A phenylalanine sits in a loop near the C-terminus of our target, a cupin type-2 domain-containing protein from leotiomyceta. Around it lies a site made mostly of loops, and facing it is a 94-residue minibinder. Every structure and outcome here is a computational prediction, untested at the bench.

Target: MTASRSDVQPLPDPQRHITDNDEHGKSFFSKAVSTALPVMNKLGTAHQRLGYLVPPRLAALTSQEDLKVYVASLKDLPSLVPAGGNAAVWYIDMPPGTDSPMHRTVSLDIVIQIEGEVELKLESGEKRIMRPGDLTIQRSTLHAWRNTSSEKWSRMIGIMAECQPVEAGGQVLGPDFPRH

Starting binder: MSEEERAREAVKRLRRLLAENPDDDELEFDLSDETSRRDYEALKEVLYYLVRIGARDARIENLRFSALADGEKIAERDKLQFALSYLEDYFRRR

Predicted complex (target, then binder):
């Protein structure tokens, strides 16, 4: 086996802009981090970037605790579904010709397709194509993503918020990676 | 053999694999080779058990998606070592 079957370059790093208020209430662009948002982890061959950590409802921004927690997390990446009622903003880039395993996270996910096409497959066998601009609300379901292109990387942004496990059919639907 | 017993045995097998390959930063599993296939089955046992106990960690997630996706079966050494230590610590606390 030789080099990758695709010579396609990964998508460029997106730019991240964080605003803040100074001690007098004037707005400015924070310099807490550089604007380039680099790859921080991989999920299989997919590239994973942490865009932000959103504190639990009624965030207190005056203390800048949210920003400090985020900056610290860049050195110690949280789980896909962060604890403590936080939500994580993830960039997920999938290389050509890849798919994820079928899996469940115990989270309410808001997923926006940014570039390229992906197929969303559910446990029922149903499939939908997500194109740039499309929205998925994933309510803690077993699912798999597939990049439909053999030639191009895809990008999605997923906002993943911890939820209570769904209860159905007398069962608690926890984290799951079904065996084949 | 119980699910926990299989996970404990899988940890032991994978620790041996790491010890036998001290210079490899990545461990590749060749499913056509019987020994490597058995090592891969041990990796899956560890990963499924980590899901069962609700482990939350980016390194474990990296390893899980890598090992369970179609295609080449590769585990990064540092992620595997972390996953095994996580389970060993979990077993110790029980």
């Amino acid at each position: 086996m030789t080099a990758s079957r695709s010579d396609v370059q990964p998508l460029p790093d997106p730019q991240r802009h964080i605003t803040d208020n100074d001690e007098h209430g004037k707005s400015f662009f924070s310099k807490a981090v550089s604007t380039a948002l680099p790859v921080m982890n991989k999920l299989g061959t997919a590239h994973q970037r942490l865009g932000y950590l959103v504190p639990p409802r009624l965030a207190a921004l005056t203390s800048q605790e949210d920003l400090k927690v985020y900056v610290a997390s860049l050195k110690d990446l949280p789980s896909l579904v962060p604890a403590g009622g936080n939500a994580a903003v993830w960039y997920i880039d999938m290389p050509p010709g890849t798919d994820s395993p079928m899996h469940r996270t115990v989270s309410l996910d808001i997923v926006i397709q940014i570039e390229g096409e992906v197929e969303l497959k559910l446990e029922s066998g149903e499939k939908r194509i997500m194109r740039p601009g499309d929205l998925t609300i994933q309510r803690s379901t077993l699912h798999a993503w597939r990049n439909t292109s053999s030639e191009k990387w895809s990008r999605m942004i997923g906002i993943m918020a911890e939820c209570q496990p769904v209860e159905a059919g007398g069962q608690v639907l926890g984290p799951d990676f079904p065996r084949h | 053999m119980s699910e926990e017993e299989r996970a404990r045995e899988a940890v032991k097998r994978l620790r041996r694999l790491l010890a036998e390959n001290p210079d490899d930063d990545e461990l590749e599993f060749d499913l056509s080779d019987e020994t490597s296939r058995r090592d891969y089955e041990a990796l899956k046992e560890v990963l499924y058990y980590l899901v069962r106990i609700g482990a939350r960690d980016a390194r474990i997630e990296n390893l899980r998606f890598s090992a369970l996706a179609d295609g080449e079966k590769i585990a990064e050494r540092d992620k595997l070592q972390f996953a095994l230590s996580y389970l060993e610590d979990y077993f110790r606390r029980r």

The binder's third helix lies across the site, with its F65 against that phenylalanine, the target's F177. Each variant is made from, and compared with, the best design so far: the incumbent.

We begin with R to M at position 56 and D to P at position 70. The binder's R56 makes a salt bridge with target E162 and hydrogen-bonds to the backbone of target V81, while its D70 sits near the like-charged target D99. The variant ranks lower. M56 rests on target S79 and P70 on target D99, so losing the salt bridge may cost more than easing the repulsion returns.

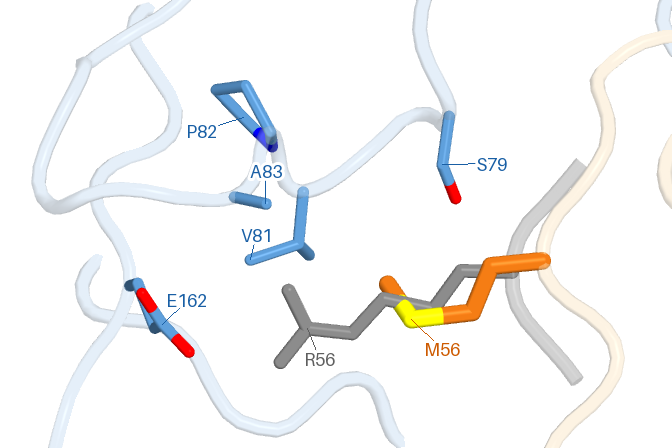
R to M at position 56 near target S79, V81 and E162, with the old side chain gray, the new one orange and target residues blue. Each close-up shows one of several predicted models, with close polar atoms joined by dashes; the text goes by what most predictions agree on, which may be fewer bonds.

Next, R to K at position 56 comes with A to I at position 58, where alanine touches target L77 and bonds through its backbone to target N41. The modelled interaction gets much weaker, and the binder cannot be placed reliably. Lysine keeps the charge but may lack arginine's reach, though this pair cannot assign blame.

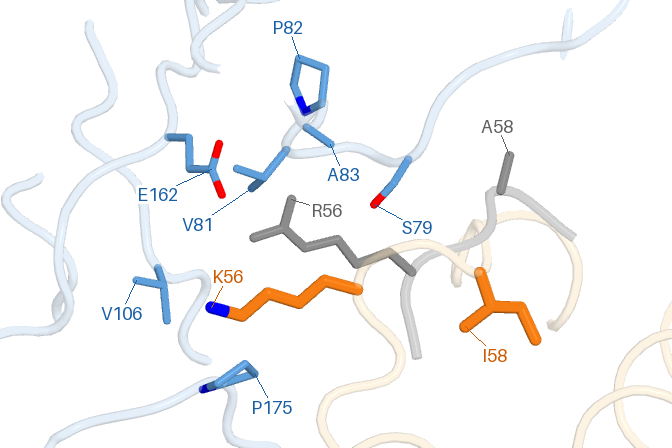
R to K at position 56 and A to I at position 58, overlaid on the earlier pose near target S79, V81 and E162.

Another variant combines R to K at position 64 with F to L at position 65. Both old residues touch target F177, and the phenylalanine also meets target L43, L80, P101 and H103. It scores far below the incumbent, with no dependable placement. Leucine may be too small to fill the ring's space.

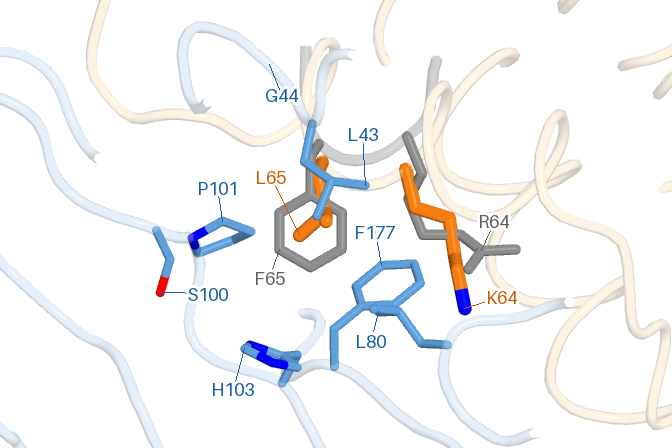
F to L at position 65 and R to K at position 64, among target L43, L80, P101 and F177.

S to G at position 66 removes a side chain that only grazes target G44. This ranks higher and becomes the incumbent. Glycine grazes the same residue, and binder N62 loses its hydrogen bond to target N41, so the contacts do not explain the gain.

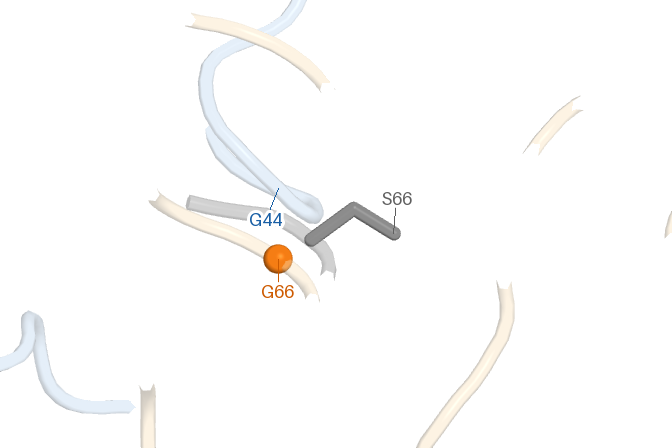
S to G at position 66, beside target G44.

With G66 in place come R to W at position 56 and E to Y at position 61. The arginine contacts target S79 and E162; the glutamate nestles against target S79 and L80, hydrogen-bonding to the serine and to the leucine's backbone. The result ranks far lower, its binding geometry uncertain. Bulky rings probably cannot reproduce those polar links.

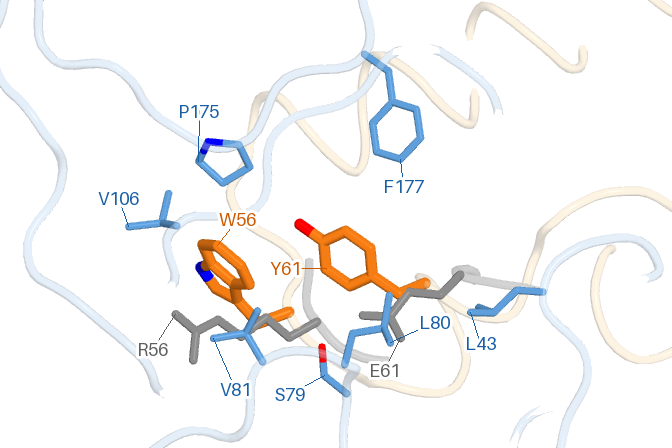
R to W at position 56 and E to Y at position 61, overlaid on the earlier pose near target S79, L80 and V81.

S to T at position 2 alters a residue with no lasting target contact. The variant scores level with the incumbent and is not kept. Threonine makes no steady contact either.

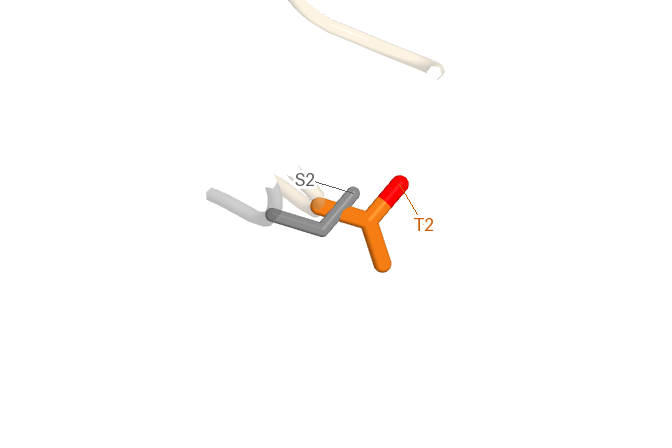
S to T at position 2, with no target residue close enough to draw.

A to L at position 58 and E to F at position 61 replace the alanine beside target N41 and L77 and the glutamate bonded to target S79 and L80. The modelled interaction becomes far weaker, and no trustworthy arrangement emerges. Phenylalanine's side chain cannot make the glutamate's hydrogen bonds, a plausible cause.

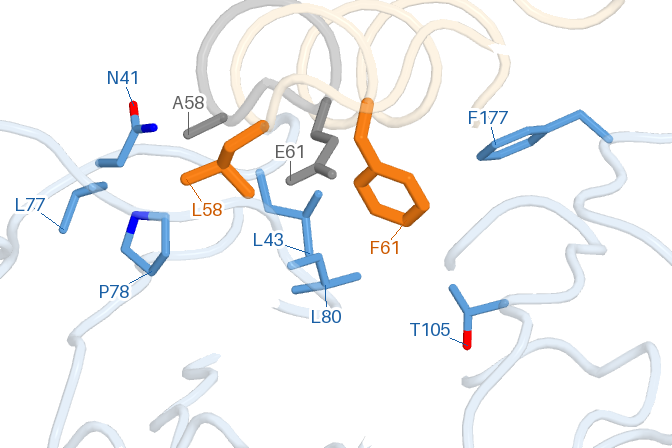
A to L at position 58 and E to F at position 61, near target N41, L77 and L80.

Now A to E at position 58, beside target L77, accompanies F to L at position 65, where the ring lies among target L43, L80, P101 and F177. This scores far below the incumbent and leaves the binder's position unresolved. Both variants with L65 have now fared this way, casting suspicion on it, although neither tests it alone.

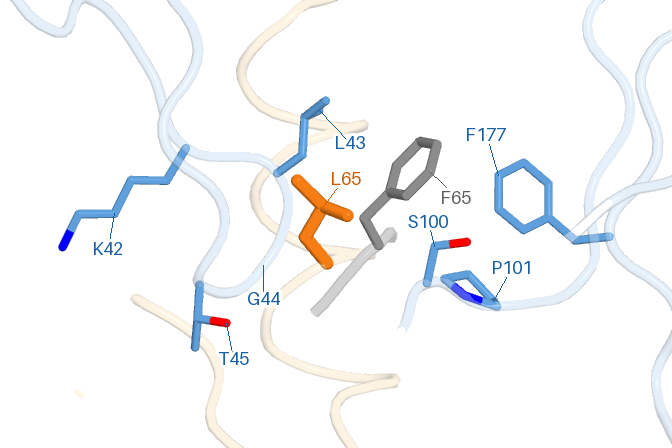
F to L at position 65, overlaid on the earlier pose near target L43, P101 and F177.

Y to F at position 48 trims the hydroxyl from a ring resting on target F177 and R179, while E to Q at position 61 neutralizes the partner of target S79 and L80. The pair ranks far lower, with no reliable complex to inspect. Perhaps position 61 needs a carboxylate, since an amide swaps a hydrogen-bond acceptor for a donor, but the missing hydroxyl could also matter.

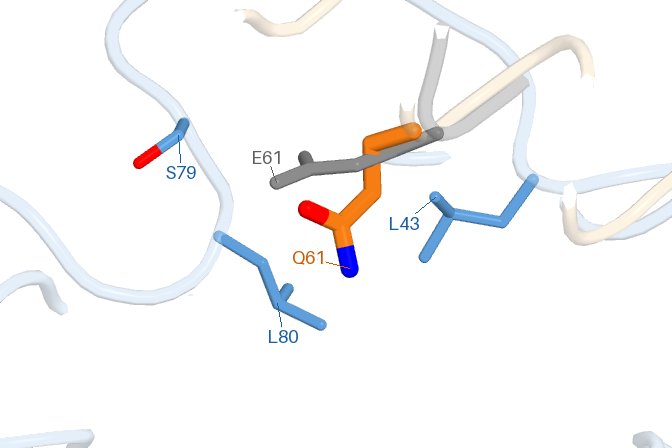
E to Q at position 61, near target L43, S79 and L80.

F to H at position 65 changes the ring in the target's hydrophobic patch, and A to Y at position 69 enlarges a residue that just brushes target D99 and P101. The modelled interaction gets weaker. Y69 reaches target P101, F177 and H180 and bonds to the backbone of target P178, but H65 lacks the old contacts with target L80, S100 and H103. A smaller, more polar ring likely suits this patch less well.

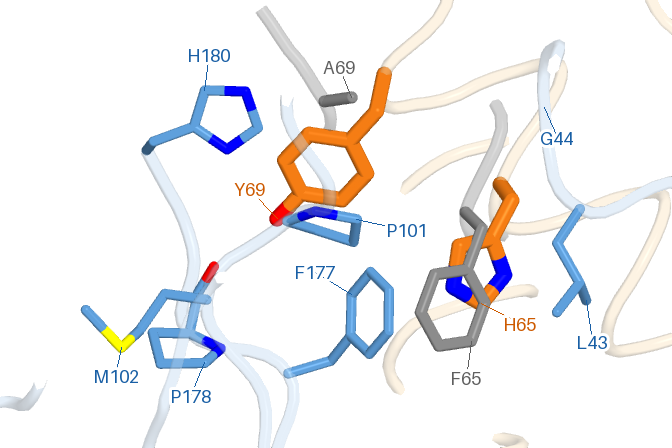
F to H at position 65 and A to Y at position 69, near target L43, P101, F177 and H180.

R to T at position 56 replaces the salt-bridge partner of target E162, and G to N at position 66 adds a side chain by target G44. The variant scores far below the incumbent. N66 settles against target G44 and binder D57 gains a backbone hydrogen bond to target S79, but T56 merely skims that serine. The lost salt bridge is again a suspect, as is giving up the glycine.

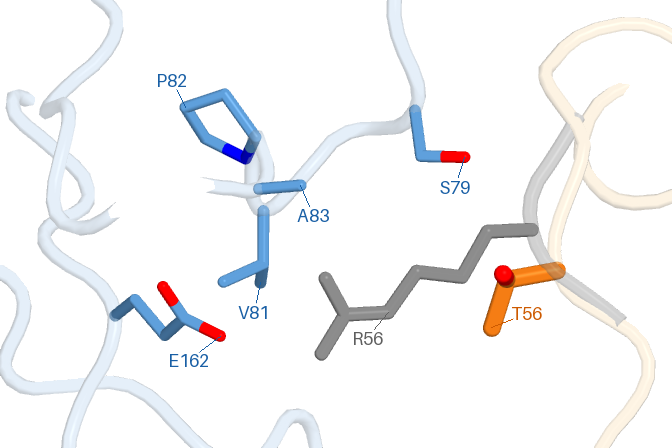
R to T at position 56, near target S79, V81 and E162.

Next are A to I at position 58, beside target N41 and L77, and G to S at position 71, a loop residue with no consistent contact. The modelled interaction gets stronger, and both mutations carry forward. I58 lies against target P78 and S79. S71 touches target T98 and hydrogen-bonds with both the side chain and backbone of target D99, while binder D70 and E72 gain bonds to target D99 and T45, respectively. Added packing and a better anchored loop could each contribute. Since isoleucine is tolerated here, lysine looks the likelier culprit in their earlier pairing.

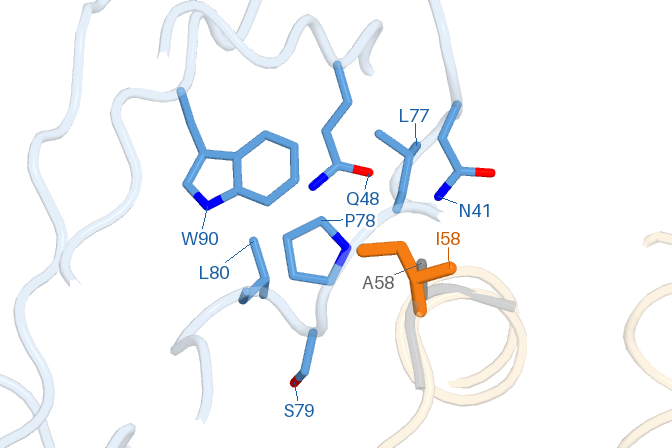
A to I at position 58, near target N41, L77, P78 and S79.

N to S at position 62 shortens a residue that touches target K42 and bonds to the target backbone at K42 and G44. With it comes R to L at position 64, against target F177. This variant ranks higher and takes over as incumbent. S62 keeps those bonds, adds one to target N41 and touches target L43, while L64 stays on target F177. Elsewhere, binder E26 forms a salt bridge with target K42, and binder R56 bonds to the backbone of target P82. Serine may fit more snugly against the target's strand, and leucine offers the aromatic ring a nonpolar partner, but their effects are not separated.

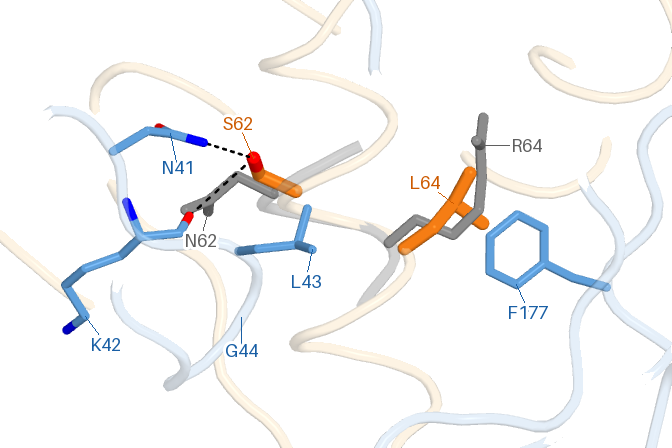
N to S at position 62 and R to L at position 64, with target N41, K42, L43 and F177.

I to Y at position 58 changes a residue now lying on target L77, S79 and L80, and E to Q at position 72 neutralizes one salt-bridged to target R5. The ranking is essentially unchanged, so the incumbent stays. Y58 meets target N41 and L77, while Q72 touches target T45 and bonds to the backbone of target D99. The new contacts may simply offset those lost.

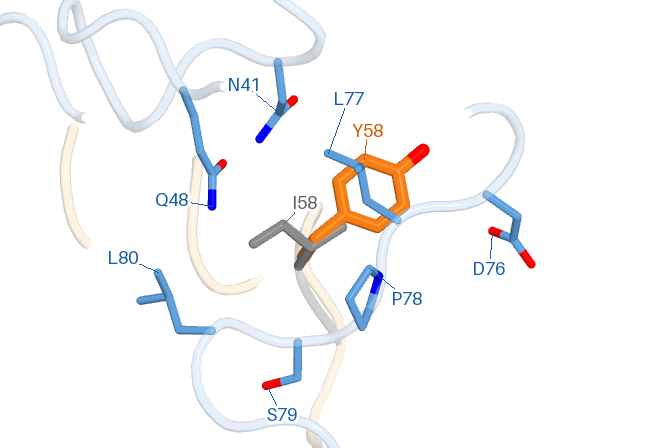
I to Y at position 58, near target N41, L77, S79 and L80.

Y to H at position 48 swaps the ring that leans on target F177 and R179. It scores about even with the incumbent, and tyrosine is retained. Histidine still touches target R179 and hydrogen-bonds to the backbone of target F177, suggesting that either polar ring can serve.

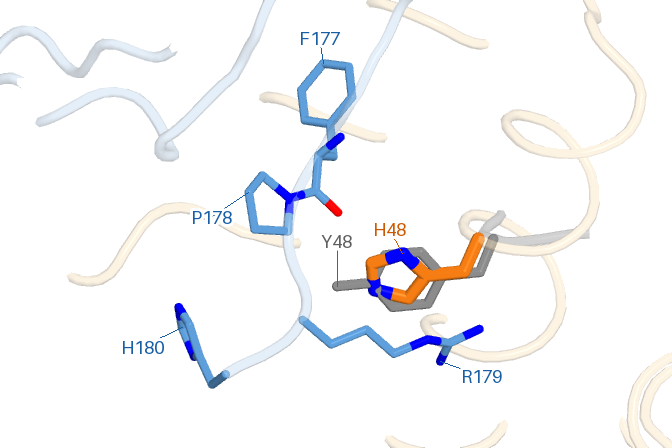
Y to H at position 48, beside target F177, P178 and R179.

A to S at position 69 adds a hydroxyl to a residue touching target D99. The modelled interaction holds steady, and the mutation is left behind. Serine contacts target S100 as well, apparently to little effect.

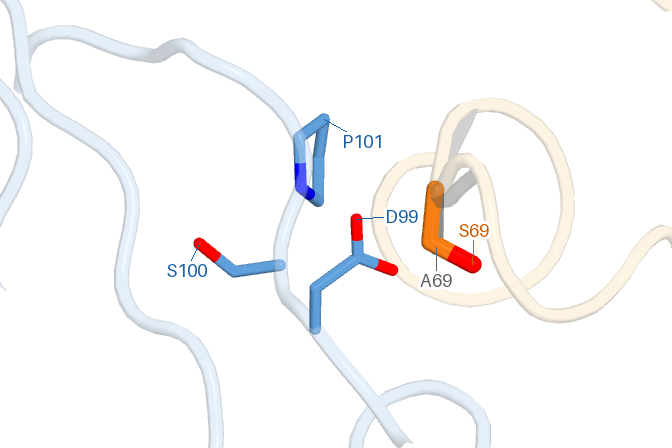
A to S at position 69, beside target D99, S100 and P101.

I to A at position 58 and S to N at position 62 restore the starting residues, replacing the isoleucine on target L77, S79 and L80 and the serine along target N41 to G44. The variant ranks lower. A58 and N62 resume their earlier contacts, and the salt bridge between binder E26 and target K42 disappears. With binder L64 and S71 still present, this suggests that I58, S62 or both contribute in their own right.

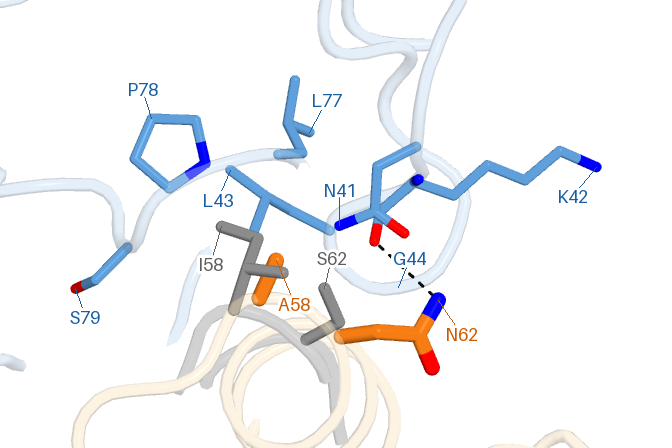
S to N at position 62 and I to A at position 58, near target N41, K42, L77 and S79.

The best design overall therefore carries I58, S62, L64, G66 and S71. It ranks far above the start, and its interface is predicted with confidence.

Final binder: MSEEERAREAVKRLRRLLAENPDDDELEFDLSDETSRRDYEALKEVLYYLVRIGARDIRIESLLFGALADSEKIAERDKLQFALSYLEDYFRRR

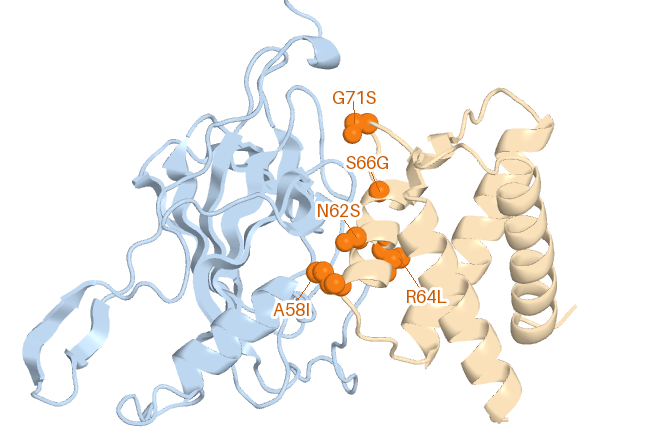
The final complex, with the target pale blue, the binder pale orange and side chains that differ from the start as orange spheres.

For this target, the predictions favor a helix with a hydrophobic center: phenylalanine at binder position 65 among target L43, L80, P101 and F177, flanked by leucines at 64 and 68. They favor polar anchors around it, with arginine at 56 for target E162 and glutamate at 61 for target S79 and L80. Glycine at 66 is the only mutation that helps when tested alone. In combination, the models also prefer a substantial side chain such as isoleucine at 58, serine at 62 against the target's strand, and serine at 71 bonding to target D99. Binder position 48 accepts tyrosine or histidine, and 69 alanine or serine.

What the predictions discourage is replacing the binder's R56, E61 or F65. Each was only ever changed alongside another residue, but every such variant ranks lower, even when the substitute is a close chemical relative.